Nanobody design against a MIP18 family-like domain-containing protein

Sequence of the target, a MIP18 family-like domain-containing protein from Actinomycetes: MTTPTTPSPTTVADVEEAMRDVIDPELGINVVDLGLVYGIMLEQNTAVIDMTLTSAACPLTDVIEDQSAQALDGLVDGFRINWVWMPPWGPEKITSDGREQMRALGFNI

Starting nanobody, numbered sequentially rather than by an antibody scheme: QVQLVESGGGLVQPGGSLRLSCAASGFPFDFYGMTWVRQAPGKGPEWIATIHVLGRTKYDDSTKGRFTISRDNAKNTLYLQMTSLKPEDTALYYCAKDKIPLGPEYDDDYDYRGPGTQVTVSS

The two are predicted to dock like this:
Amino acid sequence: MTTPTTPSPTTVADVEEAMRDVIDPELGINVVDLGLVYGIMLEQNTAVIDMTLTSAACPLTDVIEDQSAQALDGLVDGFRINWVWMPPWGPEKITSDGREQMRALGFNI
Amino acid sequence: QVQLVESGGGLVQPGGSLRLSCAASGFPFDFYGMTWVRQAPGKGPEWIATIHVLGRTKYDDSTKGRFTISRDNAKNTLYLQMTSLKPEDTALYYCAKDKIPLGPEYDDDYDYRGPGTQVTVSS
């Protein structure tokens, strides 16, 4: 008698890691390291991702949505991005890895 | 507190050149696009040029090719190099800080400006 082999359930950490494949096209730095991901929840294997941008008028939402679809394909049954503007993004939200990449681009951070 | 202080203006003859500076303090300069605007007496403000955080530039058509915007992030300073100056370039020139950090270069919404430096082009 064989037991069914079931992959481990997708976790919030798995979704966060996948989101590191979603890249700001101007800076070349992933959205997690730029501090743009404010939160991740899983609702019945659907990822709900609270994200911000540096401006509500930024035209990058479609790009981020498209890349997120590619990054999460096969990992979750669906996703949605909840665009949030509070608290406002600031440079202090950038991770240590993001700061290293920003310094390579010439930023004083 | 955000401060922007322009310098480098003055009286110059037509065809001359000037380099304007904008010294910035009180905010992380590197993270903001910066803009030069001018205003002649009796006229509304006129956008001249914007420089993005990664150095990409955009210019108004009327000054394109004569004016060059640049920045030195190590010195927290914005520059405007002006050449082939004409009497119609006479105006108060001021720099402005983009409202949003890491904003797109086409965004001309700003929240602070300096007091300006006068440029007068006359024979």
């Amino acid at each position: 008698m064989t037991t069914p082999t079931t992959p481990s359930p997708t976790t919030v950490a798995d979704v966060e890691e996948a989101m590191r494949d979603v890249i700001d096209p101007e800076l070349g730095i992933n959205v997690v390291d730029l501090g743009l991901v404010y939160g991740i929840m899983l609702e019945q294997n659907t990822a709900v991702i609270d994200m911000t941008l540096t401006s509500a008028a930024c035209p990058l939402t479609d790009v981020i949505e498209d890349q997120s679809a590619q990054a999460l394909d096969g990992l979750v049954d669906g996703f949605r991005i909840n665009w949030v503007w509070m608290p406002p993004w600031g440079p202090e939200k950038i991770t240590s890895d993001g700061r290293e990449q920003m310094r390579a681009l010439g930023f004083n951070i | 507190q955000v401060q922007l202080v322009e310098s480098g203006g003055g009286l110059v003859q037509p065809g001359g050149s000037l380099r304007l500076s904008c010294a910035a303090s009180g905010f992380p300069f590197d993270f903001y696009g910066m803009t030069w605007v001018r205003q002649a007496p009796g006229k509304g403000p006129e956008w001249i040029a914007t420089i993005h955080v990664l150095g990409r530039t955009k210019y108004d058509d009327s000054t394109k090719g004569r004016f060059t915007i640049s920045r030195d992030n190590a010195k927290n300073t914005l520059y405007l190099q002006m050449t082939s100056l004409k009497p119609e370039d006479t105006a108060l020139y001021y720099c402005a800080k983009d409202k949003i950090p890491l904003g797109p270069e086409y965004d001309d919404d700003y929240d602070y400006r300096g007091p300006g430096t006068q440029v007068t082009v006359s024979s």

All structures and binding outcomes here are computed predictions, not measurements.

Round 1. The binder mutations are phenylalanine 31 to isoleucine, proline 104 to leucine and tyrosine 106 to arginine. In the starting design, the first parent, Phe31 of CDR1 nestles among target Trp89, Pro91, Ile94, Met102, Phe107 and Ile109. In CDR3, Tyr106 rests on target Pro59, and Pro104 has no stable partner. Together the mutations shift predicted binding unfavorably. No reliable complex emerges, but losing an aromatic ring from that hydrophobic patch is a plausible cost.

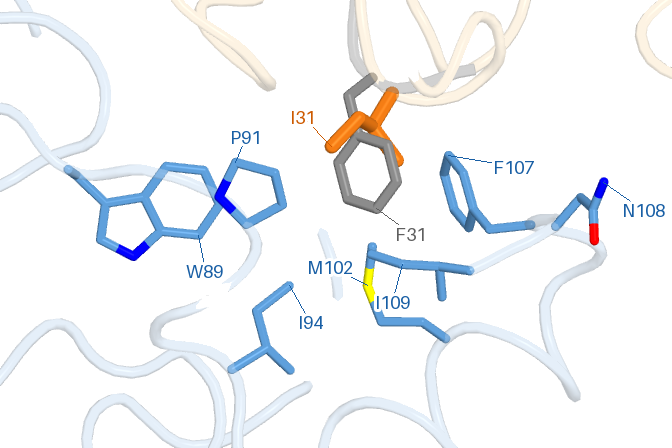
Phenylalanine 31 to isoleucine near target Trp89, Pro91 and Phe107, with the old side chain gray, the new one orange and target residues blue. Dashes in these pictures mark polar contacts in a single prediction; a bond that most other predictions lack is treated as absent in the text.

Round 2. The mutations are proline 28 to leucine in CDR1, with isoleucine 100 to histidine and aspartate 107 to serine in CDR3. Pro28 grazes target Pro91, Ile100 lies against target Thr54 and Ser55, and Asp107 brushes that serine. The variant is expected to roughly equal the parent in binding and is not kept. Binder Leu28 and Pro101 now meet target Pro91, His100 retains only target Ser55, and Ser107 has no lasting contact. The gains and losses may cancel.

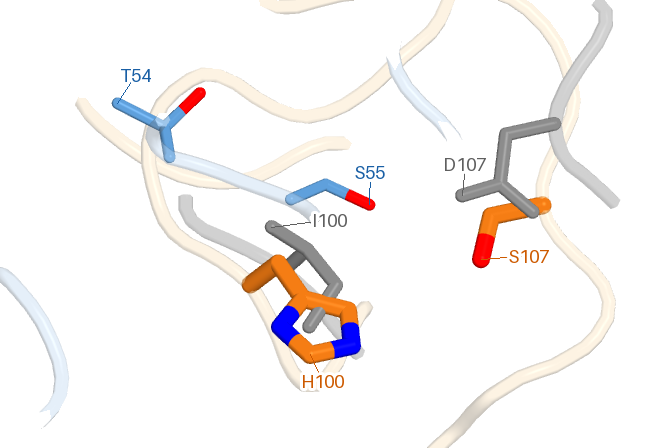
Isoleucine 100 to histidine and aspartate 107 to serine, with target Thr54 and Ser55.

Round 3. CDR2 takes valine 53 to isoleucine and leucine 54 to phenylalanine, and CDR3 takes proline 101 to leucine. Val53 and Leu54 touch target Phe107, with Leu54 also reaching target Leu27. Pro101 lies on target Trp89 and makes a backbone hydrogen bond to target Thr54. I'd call this set a loser for predicted binding. Its placement is uncertain, though three larger side chains may crowd the interface.

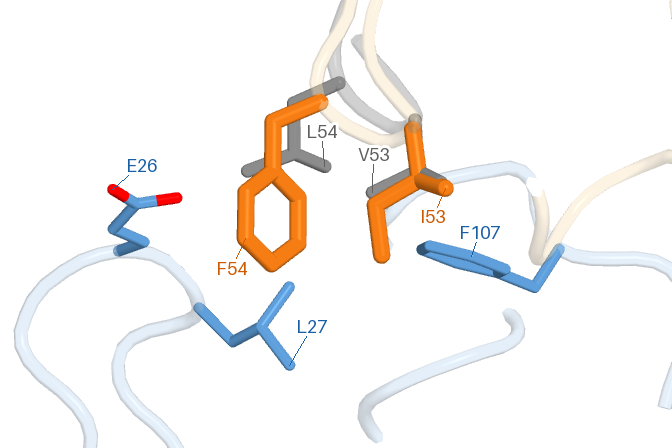
Leucine 54 to phenylalanine and valine 53 to isoleucine, overlaid on the parent's pose near target Glu26, Leu27 and Phe107.

Round 4. Aspartate 107 to serine comes alone, replacing a side chain that skims target Ser55. Placed in the parent, it leaves predicted binding about where it was and is not kept. Ser107 finds no steady partner, which suggests the original contact matters little in this parent.

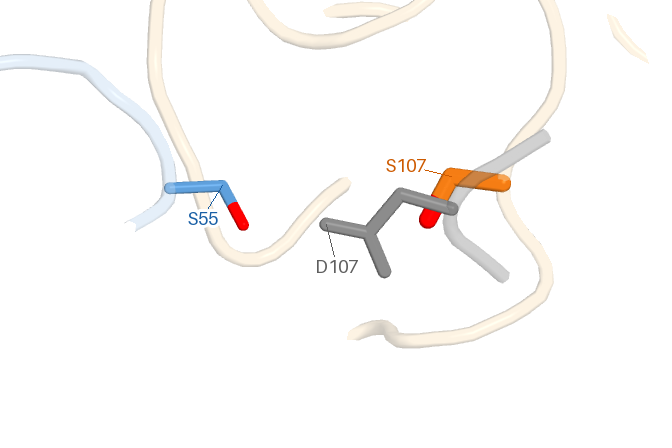
Aspartate 107 to serine beside target Ser55.

Round 5. The mutations are phenylalanine 31 to histidine, valine 53 to isoleucine and isoleucine 100 to serine. The old residues touch, respectively, the target's hydrophobic patch, its Phe107, and its Thr54 and Ser55. The variant is expected to fall short of the parent in binding. It has no dependable pose. Polar histidine may suit the patch poorly, but any of the three could be responsible.

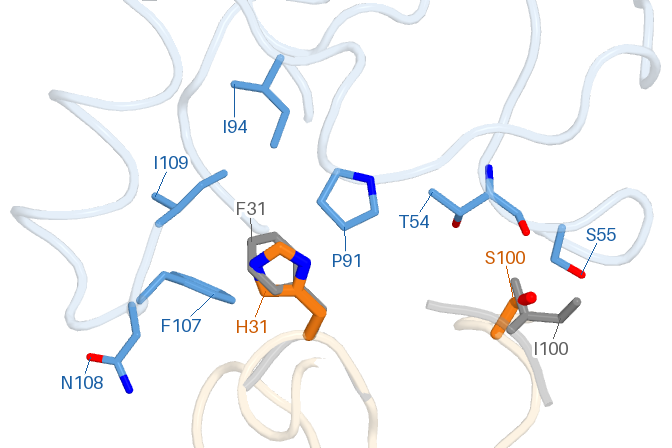
Phenylalanine 31 to histidine and isoleucine 100 to serine, overlaid on the parent's pose near target Thr54, Ser55, Pro91 and Phe107.

Round 6. Leucine 54 to phenylalanine and isoleucine 100 to serine join glutamate 105 to tyrosine in CDR3. Leu54 sits against target Leu27 and Phe107, and Ile100 against target Thr54 and Ser55, while Glu105 has no regular contact. I'd call the combination a loser for modelled binding. The complex is too uncertain for contacts to explain why.

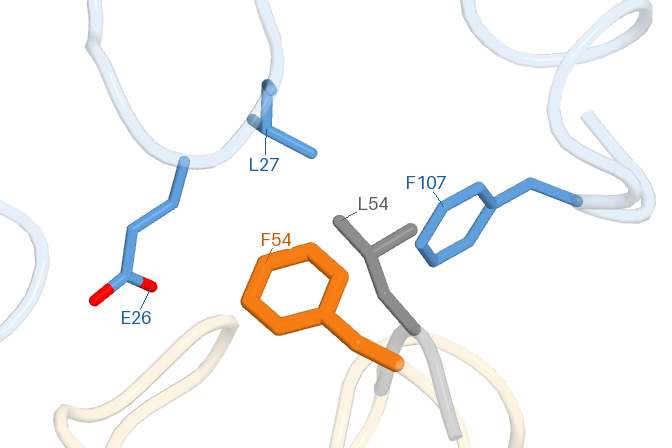
Leucine 54 to phenylalanine beside target Glu26, Leu27 and Phe107.

Round 7. CDR3 takes isoleucine 100 to asparagine, proline 104 to serine and glutamate 105 to isoleucine. Of the old residues, only Ile100 steadily engages the target, at Thr54 and Ser55. The mutations bring a large favorable shift in predicted binding, and the variant becomes the parent. Ser104 hydrogen-bonds to target Glu26 and touches target Cys58, Ile105 makes a backbone hydrogen bond to the same glutamate, and Asn100 only grazes its predecessor's partners. Binder Gly103 gains a backbone bond to target Thr54 as Pro101 loses its own and trades target Trp89 for Pro91. Binder Phe31 loses target Ile94. Removing proline may let the loop reshape, and removing glutamate may ease repulsion from target Glu26, but this round isolates neither effect.

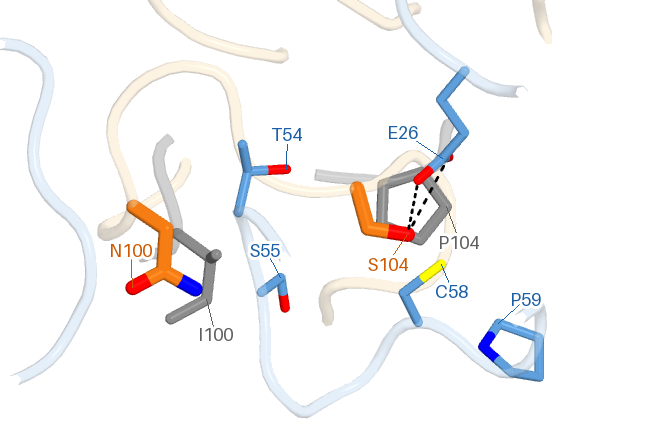
Proline 104 to serine and isoleucine 100 to asparagine, with target Glu26, Thr54, Ser55 and Cys58.

Round 8. The mutation is lysine 58 to arginine, at a CDR2 position with no persistent target contact. The variant is expected to bind less well than the parent. Arg58 also stays unengaged, while binder Phe31 loses target Met102. Local contacts do not explain the result.

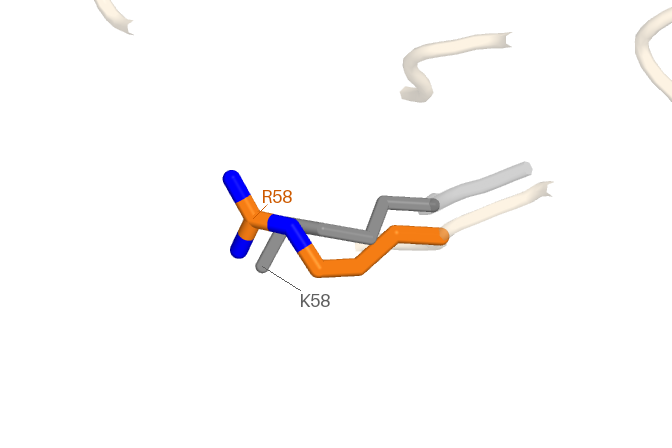
Lysine 58 to arginine, with no target residue near enough to draw.

Round 9. The mutations are leucine 54 to phenylalanine, proline 101 to leucine and serine 104 to proline. Leu54 contacts target Leu27 and Phe107, Pro101 contacts target Pro91, and Ser104 engages target Glu26 and Cys58. I'd call this a heavy loser for predicted binding. No trustworthy pose results. Proline cannot donate serine's hydrogen bond, which may be part of the cost.

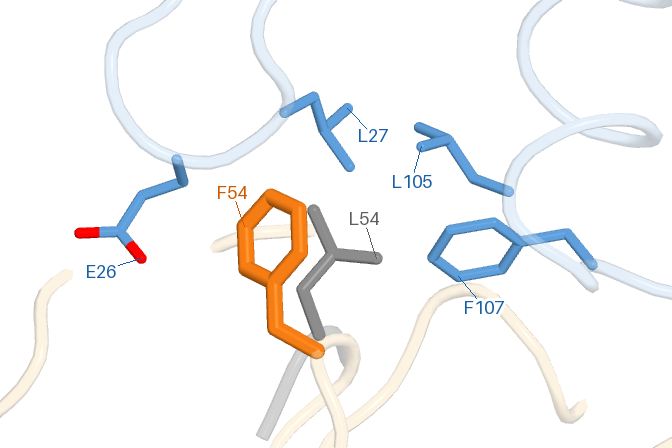
Leucine 54 to phenylalanine among target Glu26, Leu27, Leu105 and Phe107.

Round 10. Aspartate 107 to phenylalanine replaces a residue that now hydrogen-bonds to target Ser55. In the parent, it shifts predicted binding sharply for the worse. The ring rests on target Ala57, and binder positions 100 and 101 recover some starting contacts. However, Ser104 loses its bond to target Glu26, Gly103 its bond to target Thr54, and Pro101 its contact with target Pro91. The bulk seems to push CDR3 back toward its earlier arrangement.

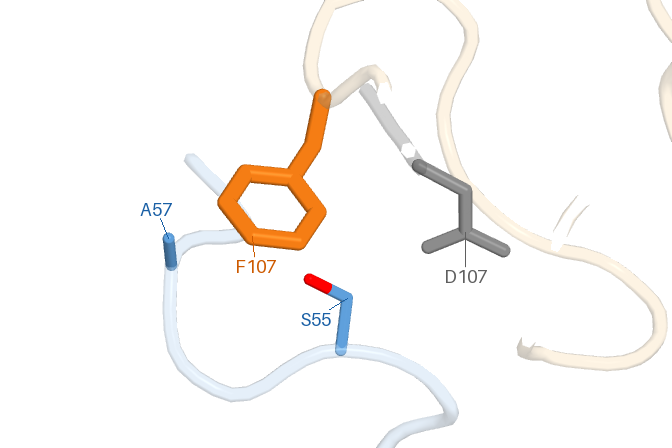
Aspartate 107 to phenylalanine beside target Ser55 and Ala57.

Round 11. The mutations are aspartate 30 to threonine in CDR1, arginine 56 to leucine in CDR2 and proline 101 to alanine. Asp30 hydrogen-bonds to the backbone of target Asn108, Arg56 grazes target Glu26, and Pro101 leans on target Pro91. The variant is expected to fall far short of the parent in binding. Without a credible pose, lost positive charge near the glutamate and a looser CDR3 remain guesses.

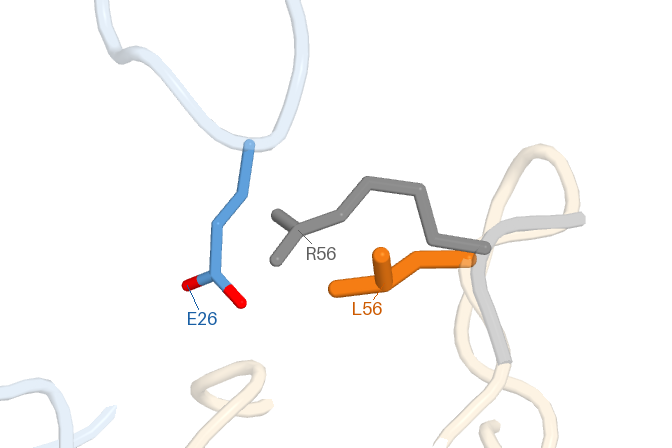
Arginine 56 to leucine, overlaid on the parent's pose beside target Glu26.

Round 12. Serine 104 to aspartate changes the residue that bonds to target Glu26 and touches target Cys58. I'd call it a major loser for predicted binding. Asp104 only skims target Glu26, Ser55 and Ala57, and binder Gly103 and Ile105 lose their backbone bonds. Added CDR1 packing does not compensate. Repulsion between the two carboxylates probably displaces the loop.

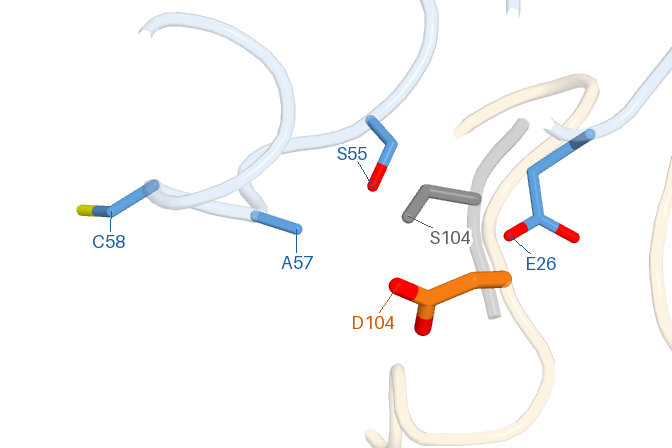
Serine 104 to aspartate among target Glu26, Ser55, Ala57 and Cys58.

Round 13. Aspartate 107 to serine returns, now replacing a hydrogen-bond partner of target Ser55. Placed in this parent, it shifts predicted binding favorably and is carried forward. Ser107 only brushes that serine, but binder Asn100 settles against it, Leu102 gains a backbone bond to target Thr54, and Phe31 reaches target Asn108. Binder Asp30 loses its bond to that asparagine, Phe31 leaves target Met102, and Leu102 leaves target Leu27. Since the mutation is neutral in round 4, a small, uncharged residue here seems to help only the remodelled CDR3.

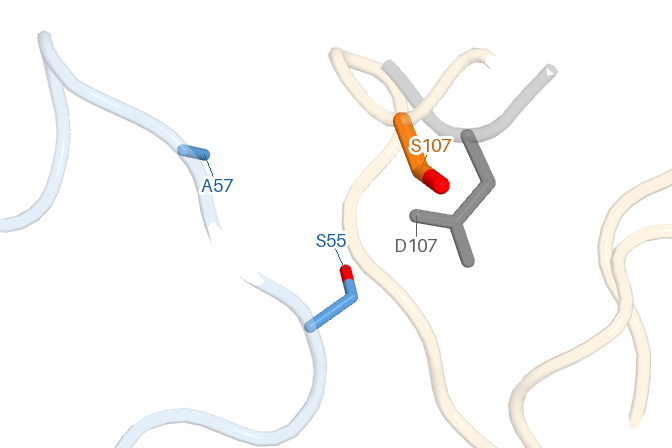
Aspartate 107 to serine beside target Ser55 and Ala57.

Round 14. The mutations are serine 104 to tyrosine, tyrosine 106 to histidine and serine 107 to threonine. Ser104 hydrogen-bonds to target Glu26 and Ser55, Tyr106 lies on target Leu60, and Ser107 grazes target Ser55. The variant is expected to bind far less well than the parent. Tyr104 presses against target Glu26 and Leu60 without those bonds, while His106 and Thr107 hold no stable contacts. Packing seems a poor substitute for the hydrogen bonds, though the three effects cannot be separated.

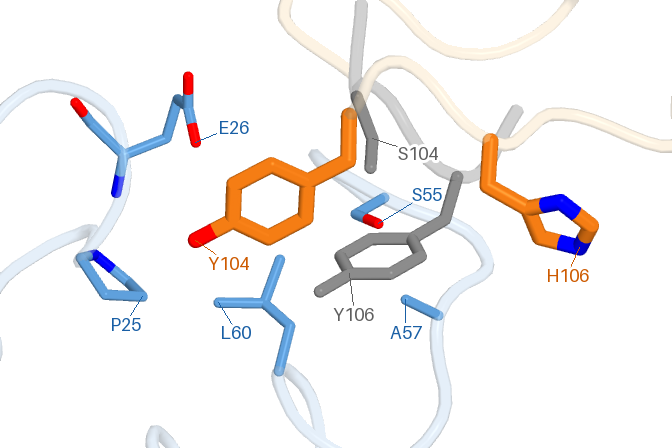
Serine 104 to tyrosine and tyrosine 106 to histidine, with target Glu26, Ser55 and Leu60.

Round 15. Asparagine 100 to leucine alters a residue resting on target Ser55. I'd call it a loser for predicted binding, by a wide margin. Leu100 spreads across target Thr54, Ser55 and Ala56, but CDR1 contacts rearrange, binder His52 loses target Glu26, and Pro101 loses target Pro91. A hydrophobic side chain on this polar loop may gain local packing while unseating the rest.

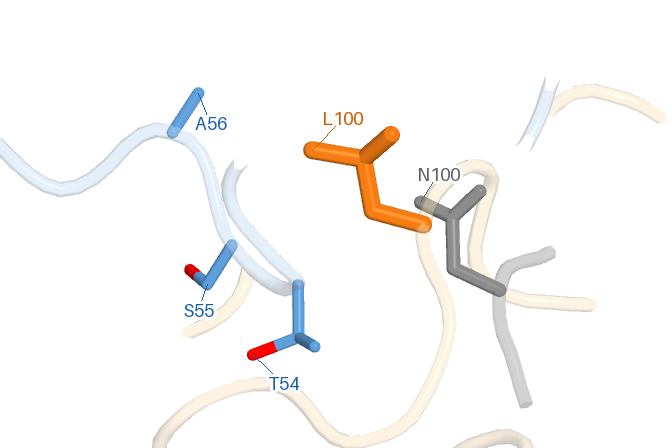
Asparagine 100 to leucine beside target Thr54, Ser55 and Ala56.

Round 16. The mutations are leucine 54 to phenylalanine, asparagine 100 to aspartate and proline 101 to serine. Leu54 fits among target Leu27, Leu105 and Phe107, Asn100 meets target Ser55, and Pro101 meets target Pro91. Together they cause a large unfavorable shift in predicted binding. The pose is unresolved, so crowding, added charge and lost rigidity are all possible causes.

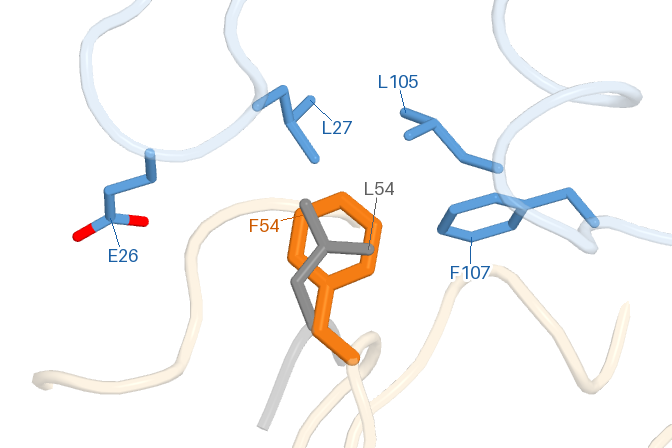
Leucine 54 to phenylalanine near target Glu26, Leu27, Leu105 and Phe107.

The best design comes from round 13 and carries isoleucine 100 to asparagine, proline 104 to serine, glutamate 105 to isoleucine and aspartate 107 to serine. It is predicted to bind far better than the start, with a confidently modelled interface.

Final sequence: QVQLVESGGGLVQPGGSLRLSCAASGFPFDFYGMTWVRQAPGKGPEWIATIHVLGRTKYDDSTKGRFTISRDNAKNTLYLQMTSLKPEDTALYYCAKDKNPLGSIYSDDYDYRGPGTQVTVSS

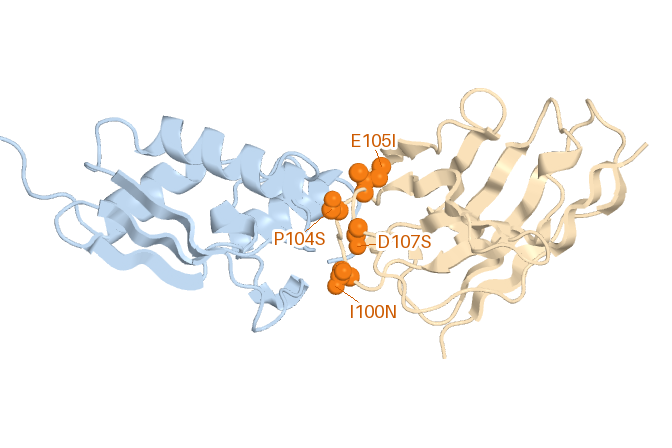
The final complex, with the target pale blue, the binder pale orange and side chains that differ from the start as orange spheres.

The predictions favor a binder that surrounds target Phe107 with hydrophobic side chains, here Phe31, Val53, Leu54 and Leu102. Binder Leu102 also covers target Trp89 and Met102, while Pro101 meets target Pro91, Tyr106 meets target Leu60 and His52 meets target Glu26.

They also favor a CDR3 that hydrogen-bonds to the target's loops. Binder Ser104 and Ile105 engage target Glu26, the latter through a backbone bond, and further backbone bonds join Leu102 to target Thr54 and Ser104 to target Ser55. Compact, uncharged polar residues fare best at binder positions 100, 104 and 107.

In this remodelled binder, single mutations argue against aspartate at 104, leucine at 100, phenylalanine at 107 and, for unclear reasons, arginine at 58. Replacing binder Phe31 or Pro101, or enlarging Val53 or Leu54, is disfavored too, though tested only in combinations. Above all, the predictions discourage extra packing that costs the CDR3 hydrogen bonds.